# Side-chain swaps in a minibinder for the flavodoxin WrbA

The target is the multimeric flavodoxin WrbA from Lewinellaceae: MLLLQSSARPQGDTFHVAQKLAAELEAEHIDLLDYKIYPFSYEQEYPADDDFLRLIETKVLLHEQIIFASPVYWYSMSGPLKIFFDRLSDLLKSRKELGRQLRGKQMSVLSVGNDEEINASFYEAFRLSAEYLGMDYGPVWHGWLDTTGSARVRTQQIPPAEEL

The starting design is a 79-residue minibinder: QPPFGILEFDDEDREFMESQFAKFAKRVRAAKTNAGHQALGNYFGEHMTNFARDADPEGQALLAEIFARKDALVAELAQ

Modelled complex:
Amino acid sequence: MLLLQSSARPQGDTFHVAQKLAAELEAEHIDLLDYKIYPFSYEQEYPADDDFLRLIETKVLLHEQIIFASPVYWYSMSGPLKIFFDRLSDLLKSRKELGRQLRGKQMSVLSVGNDEEINASFYEAFRLSAEYLGMDYGPVWHGWLDTTGSARVRTQQIPPAEEL
Amino acid sequence: QPPFGILEFDDEDREFMESQFAKFAKRVRAAKTNAGHQALGNYFGEHMTNFARDADPEGQALLAEIFARKDALVAELAQ
Repeated sequence: MLLLQSSARPQGDTFHVAQKLAAELEAEHIDLLDYKIYPFSYEQEYPADDDFLRLIETKVLLHEQIIFASPVYWYSMSGPLKIFFDRLSDLLKSRKELGRQLRGKQMSVLSVGNDEEINASFYEAFRLSAEYLGMDYGPVWHGWLDTTGSARVRTQQIPPAEEL
Repeated sequence: QPPFGILEFDDEDREFMESQFAKFAKRVRAAKTNAGHQALGNYFGEHMTNFARDADPEGQALLAEIFARKDALVAELAQ
């Protein structure tokens, strides 16, 4: 089980909430900020220090469940995580052999917000992406820091079709 | 949506979709209500449609074949 954290900075609210969940699940916890990932290019050519394929081959593909932990920024995933998701396009044609290895793996999500409230639309991009990649969607969690500064995490209601 | 047009489907894509149908068939036969049969059929159908959204003609034909089998199984269990 891998928890892949994305945040605007190391050791912020997302880190503390993600650390709590990773400990509860005994997941390997990594930070996307430790990887240099260039934005998607139609030429699929990247500088030599691009880490995307290394992250895929040495971390993501070695686990059966991938948990994406992201703060809620403008109702959506963080900028670094969006860049990572755009780069998954490379796994659909030029590196389709790696994209096939995602099939049947589980995509899970941890949203991190200011409090226990979350707009369910945040999760839709993840669900649709999982289906397009042939991954199983869920479970999902929502986390926040409470008024005492303690990390709280709860299982979030997933889309009804996945509850059956 | 991914920034590509048409995706080529091959035998490995067929194998994946067949494995997903097998999982669906096991789950839907275990469901206890006709509403459960329909919901599982709709979920499976949405998943395969999204998976094959940008497929070439071979992949679209495979999707149609899988849908027909899904509909037949759900109808069988509705009796």

The binder's opening loop lies across a largely hydrophobic patch around target Phe40, Tyr42 and Leu92. The end of that loop and the first helix face a positive cluster of target Lys96, Arg100 and Arg103. The second helix meets target Glu131 to Gly134 and reaches the last residue of the target chain, Leu164.

All structures and binding outcomes here are computed, not measured. Each mutant carries one swap and is compared with the reference, the best design so far.

## Gly36 to Arg

Binder Gly36, in the second helix, has no steady contact with the target. If we swap in Arg, does binding go down?

Prediction: No, it goes up, and this mutant becomes the reference.

Arg36 hydrogen-bonds to the backbone of target Leu164. Binder Tyr43 also gains contact with target Pro160, while binder Ala39 leaves Leu164. The long side chain probably helps by reaching a partner that glycine cannot.

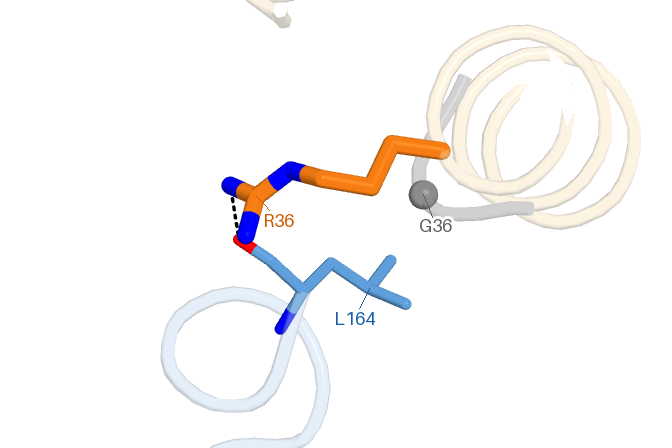
Gly36 to Arg beside target Leu164, with the old residue in gray, the new one in orange and the target in blue. These views use one predicted model apiece and draw its polar contacts as dashes; the text goes by what most predictions agree on, which may be fewer bonds.

## Arg27 to Lys

In the first helix, binder Arg27 rests against target Ala161 and hydrogen-bonds to its backbone. Would Lys be a step backward?

Prediction: Yes, binding worsens.

Lys27 only grazes target Leu164, and binder Tyr43 loses target Pro160. The charge is unchanged, so arginine's reach and hydrogen-bonding geometry seem to be what count.

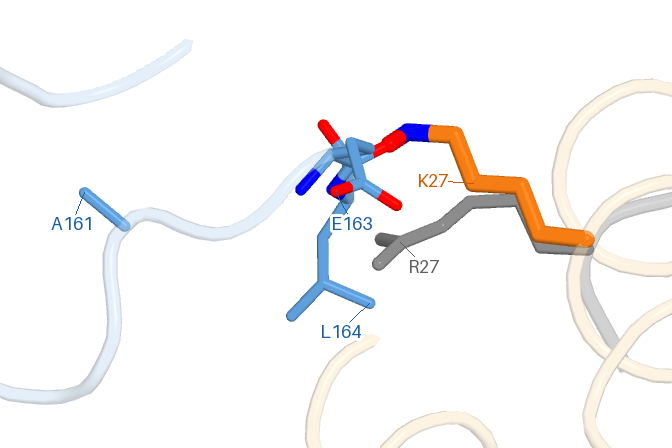
Arg27 to Lys, with target Ala161, Glu163 and Leu164.

## Asp10 to Pro

Binder Asp10, in the opening loop, forms a salt bridge with target Arg100. Does Pro leave binding better or worse than in the reference?

Prediction: Far worse.

The binder no longer has a reliable modelled position on the target. Proline removes the negative charge and restricts the backbone, and either effect could be responsible.

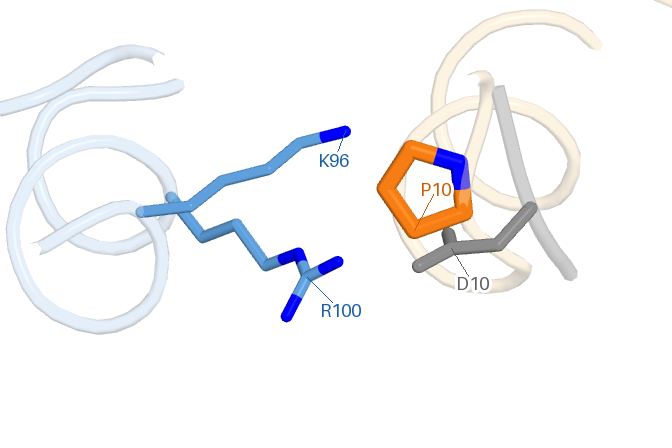
Asp10 to Pro, laid onto the earlier design's pose, with target Lys96 and Arg100.

## Asp54 to Val

Binder Asp54, in the loop after the second helix, lies against target Tyr132 and hydrogen-bonds to it. How does binding shift, if at all, with Val?

Prediction: It shifts sharply downward.

No trustworthy arrangement of the complex emerges. Valine's side chain cannot form hydrogen bonds, which suggests that this spot needs a polar partner for the tyrosine.

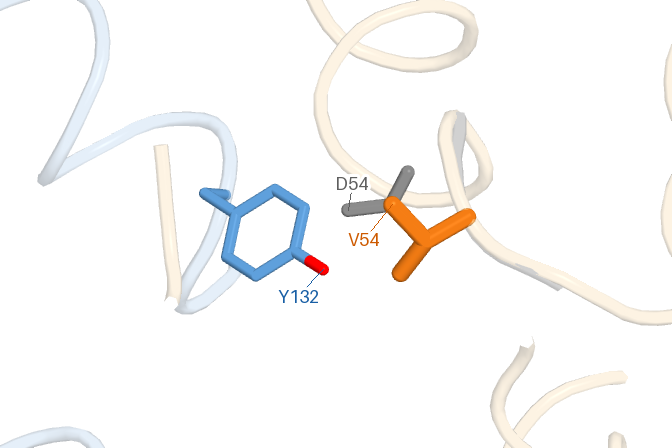
Asp54 to Val beside target Tyr132.

## Phe16 to Val

From the first helix, binder Phe16 presses against target Arg103 and Gly134. If we put Val here, does binding drop?

Prediction: Yes, it drops steeply.

The binder's placement becomes uncertain. Valine is still hydrophobic, but is probably too short to cover the surface that the flat ring spans.

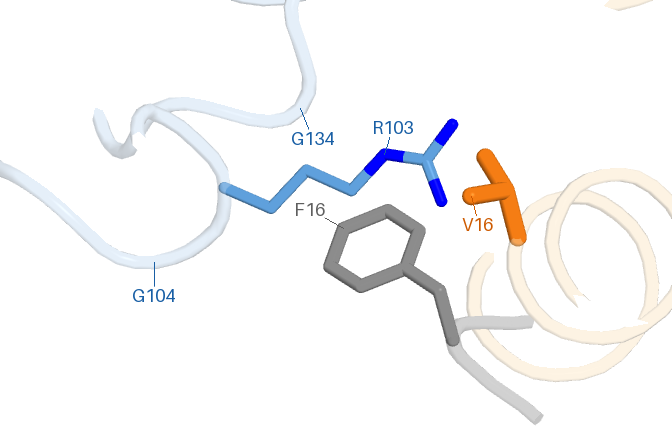
Phe16 to Val, with target Arg103, Gly104 and Gly134.

## Pro3 to Gln

Binder Pro3, in the opening loop, nestles against target Phe40, Tyr42 and Ser89. Would Gln set the binder back?

Prediction: No, it is more like standing still, and the reference stays.

Gln3 just brushes target Tyr42, and binder Pro2 loses target Leu92 and Tyr132. Binder Phe4, however, gains a backbone hydrogen bond to target Lys93, which may offset the lost packing.

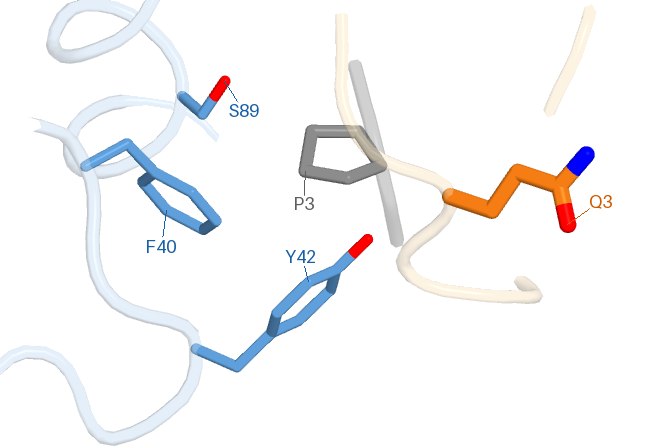
Pro3 to Gln, with target Phe40, Tyr42 and Ser89.

## Phe16 to Gln

Binder Phe16, the ring against target Arg103 and Gly134, now becomes Gln. Does this mutant bind better or worse than the reference?

Prediction: Much worse.

As with Val, the complex cannot be modelled with confidence. Neither a small hydrophobic group nor a longer polar one substitutes, so the broad aromatic face is likely what matters.

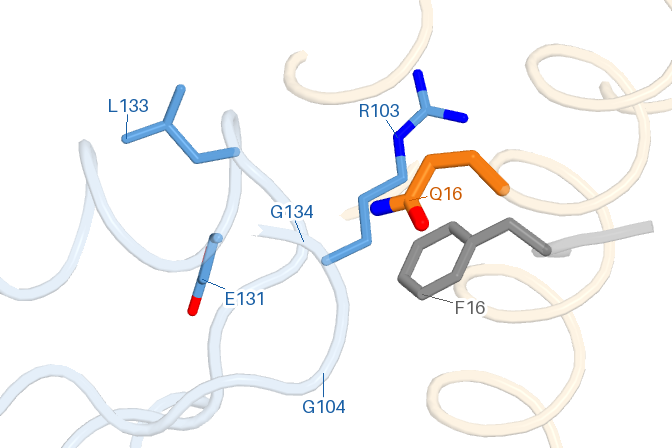
Phe16 to Gln, with target residues including Arg103, Leu133 and Gly134.

## Arg36 to Tyr

Binder Arg36 hydrogen-bonds to the backbone of target Leu164. Which way, if any, does binding move with Tyr?

Prediction: It moves downward, so Arg36 stays.

Tyr36 leans on Leu164 without the hydrogen bond, and binder Arg27 loses its own bond to the backbone of target Ala161. Bulk alone appears insufficient here; the exposed chain end may suit a positive donor better.

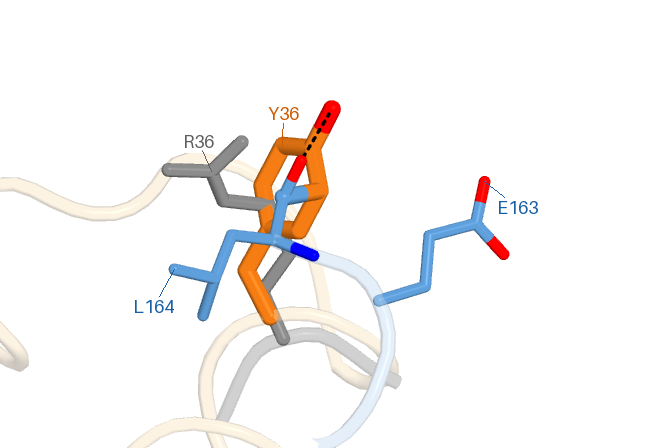
Arg36 to Tyr, with target Glu163 and Leu164.

## Arg27 to Glu

Binder Arg27 touches target Ala161 and bonds to its backbone. If we reverse the charge with Glu, does binding go down?

Prediction: Yes, it falls.

Glu27 finds no lasting contact, and binder Leu40 loses target Leu164. Glutamate cannot donate a hydrogen bond to a backbone carbonyl. Together with the Lys mutant, this points to a preference for arginine's guanidinium group.

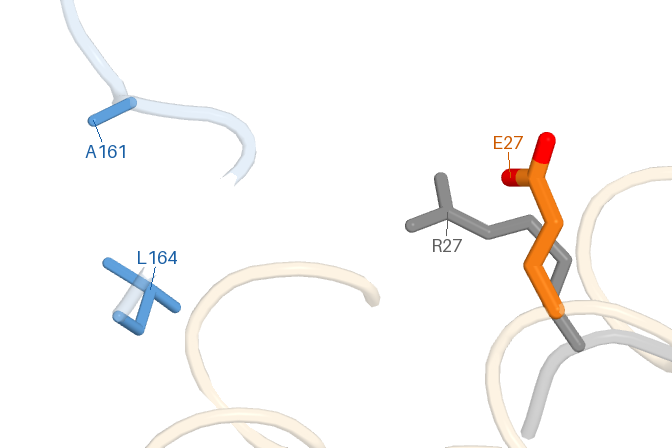
Arg27 to Glu, with target Ala161 and Leu164.

## Pro3 to Ser

Binder Pro3 sits on target Phe40, Tyr42 and Ser89. Would the small, polar Ser be a step backward?

Prediction: No, binding stays about level, and the swap is not kept.

Ser3 only skims target Tyr42. Binder Pro2 moves from target Leu92 and Tyr132 to Phe40, while binder Phe4 trades Phe40 for a backbone hydrogen bond to target Lys93. The loop seems able to rearrange at little cost.

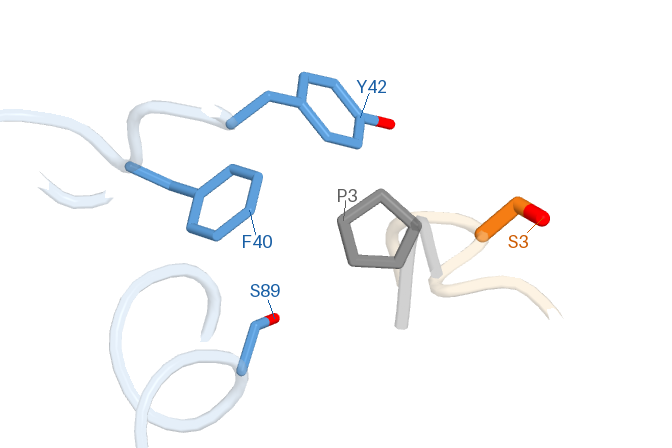
Pro3 to Ser, with target Phe40, Tyr42 and Ser89.

## Ala55 to Phe

Binder Ala55, in the loop after the second helix, makes no consistent target contact. Does Phe leave binding better or worse?

Prediction: Better. Phe55 joins Arg36 in the new reference.

Phe55 has no steady target contact either. Elsewhere, binder Asp10 gains a salt bridge to target Lys96, and binder Leu7 loses target Tyr132. The ring might steady the binder's own fold, but the contacts do not clearly explain the gain.

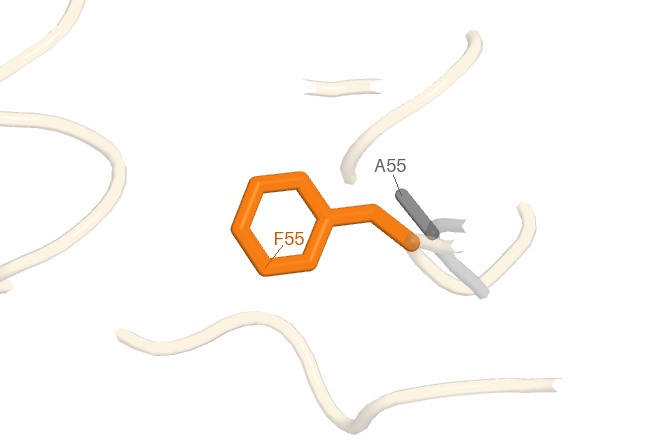
Ala55 to Phe, with no target residue close enough to draw.

## Asn50 to Lys

In this reference, binder Asn50 on the second helix touches target Glu131 and hydrogen-bonds to the backbone of target Leu128. How does binding shift, if at all, with Lys?

Prediction: It shifts far downward.

Lys50 forms a salt bridge with Glu131 and touches Leu128, but loses the hydrogen bond and sits near the positive target Arg127. Other contacts rearrange, with binder Arg27 losing its bond to target Ala161. Repulsion and lost hydrogen bonds plausibly outweigh the new bridge.

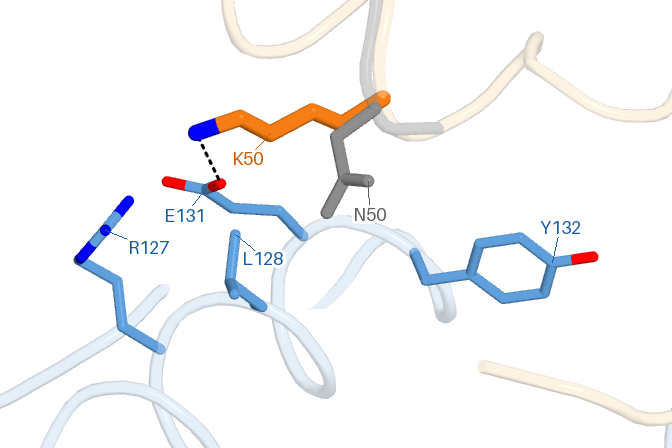
Asn50 to Lys, with target Arg127, Leu128, Glu131 and Tyr132.

## Phe4 to Gly

Binder Phe4, in the opening loop, contacts target Phe40, Ser89, Leu92 and Lys93. If we cut it back to Gly, does binding go down?

Prediction: No, it holds about steady. The reference keeps Phe4.

The ring's packing disappears and binder Pro2 leaves target Leu92, but binder Gly4 and Ile6 make backbone hydrogen bonds to target Lys93. As with the Pro3 swaps, the backbone may compensate.

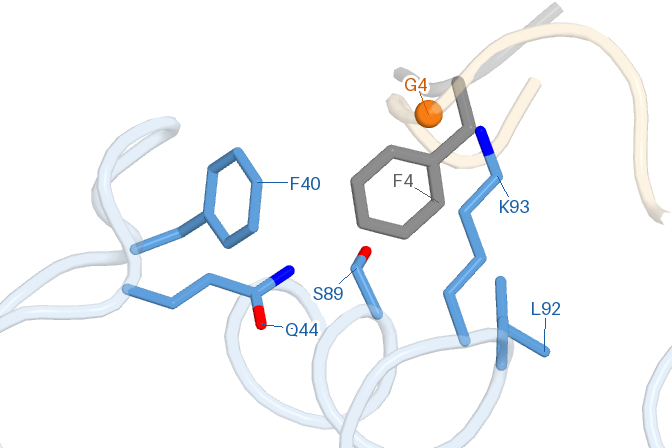
Phe4 to Gly, with target Phe40, Gln44, Ser89, Leu92 and Lys93.

## Leu62 to Lys

Binder Leu62 sits in the third helix, with no regular target contact. Would Lys cost the binder ground?

Prediction: No, it roughly stands still, and the reference is unchanged.

Lys62 does not engage the target either, and the other contacts persist, which probably explains the tolerance.

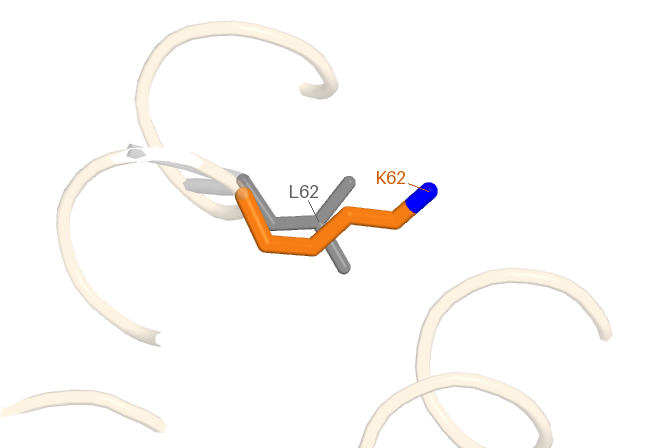
Leu62 to Lys, with no target residue near enough to show.

## Pro2 to Ile

Near the start of the opening loop, binder Pro2 rests on target Leu92 and Tyr132. Is binding better or worse with Ile?

Prediction: Neither; it looks about equal, so Pro2 stays.

Ile2 touches the same residues, though binder Phe4 loses target Leu92. Another hydrophobic side chain can apparently do proline's job here.

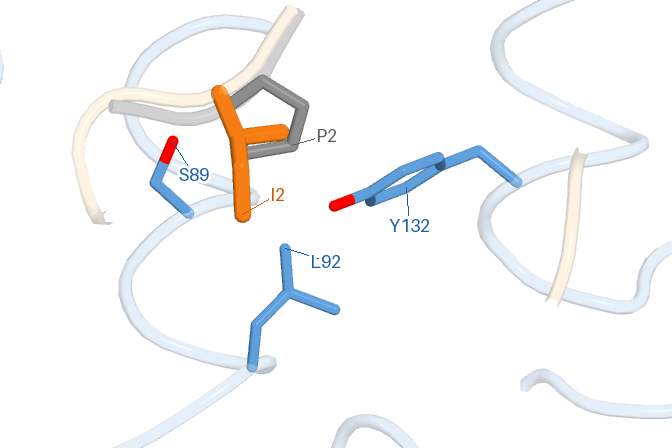
Pro2 to Ile, with target Ser89, Leu92 and Tyr132.

## His47 to Arg

Binder His47, in the second helix, lies against target Glu131. Does binding shift with Arg, and which way?

Prediction: It shifts upward, and Arg47 is carried into the reference.

Arg47 keeps the Glu131 contact and adds a salt bridge to target Asp136. A longer, reliably positive side chain likely suits this acidic patch better than the mostly neutral histidine.

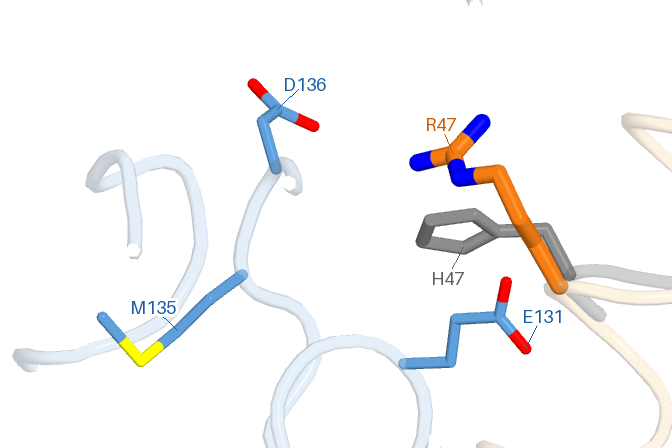
His47 to Arg, with target Glu131, Met135 and Asp136.

## Glu12 to Arg

Binder Glu12, in the first helix, lies along target Arg100 and forms a salt bridge with it. If we introduce Arg, does binding go down?

Prediction: Yes, it drops.

Arg12 still touches Arg100, but now brings like charges together, the probable cause. Farther away, target Leu164 gains packing from binder Arg36 and loses it from binder Tyr43.

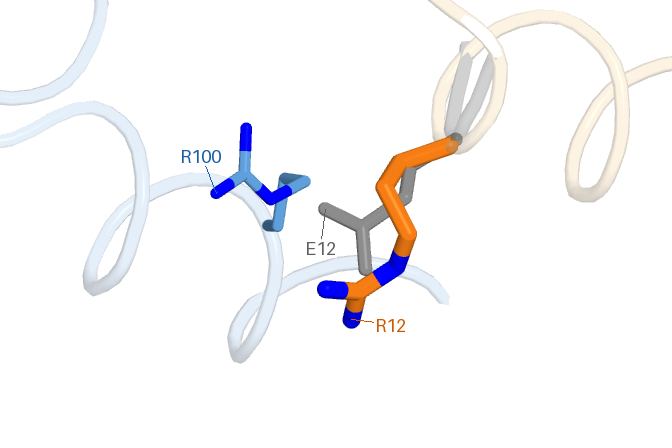
Glu12 to Arg beside target Arg100.

## Gly36 to Arg, His47 to Arg and Ala55 to Phe together

The best design of the series carries these three swaps: QPPFGILEFDDEDREFMESQFAKFAKRVRAAKTNARHQALGNYFGERMTNFARDFDPEGQALLAEIFARKDALVAELAQ

It is predicted to bind far better than the starting design, and its interface is modelled with confidence.

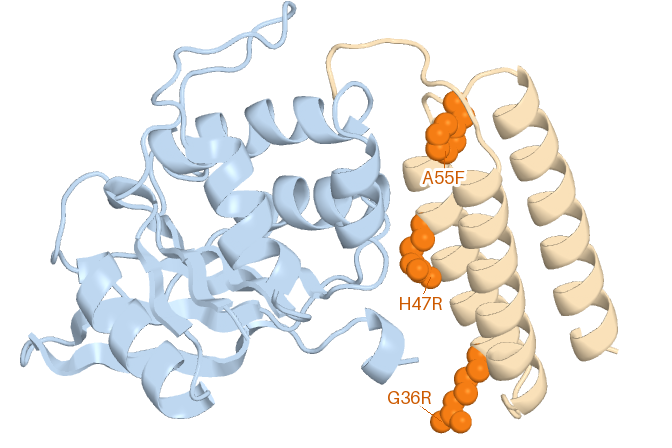
The whole final complex, with the target in pale blue, the binder in pale orange and the side chains that differ from the start as orange spheres.

## What this target wants from a binder

The predictions favor an aromatic ring at binder position 16, against target Arg103 and Gly134, and acidic residues at binder positions 10 and 12, facing target Arg100. They also favor compact hydrogen-bonding groups at binder positions 50 and 54, beside target Glu131 and Tyr132. Arginine is preferred at binder positions 27 and 36, where it reaches the backbone at the target's chain end, and at 47, where it pairs with target Asp136. Phe is favored over Ala at binder position 55, perhaps indirectly.

Binder positions 2, 3 and 4 tolerate the individual swaps tried despite touching the target, so a contact need not be an anchor. The changes to avoid, by these predictions, are removing the Phe16 ring, replacing Asp10 with proline or Asp54 with a hydrophobic residue, giving up the hydrogen bonds to the target's backbone, and placing positive charge next to target Arg100 or Arg127.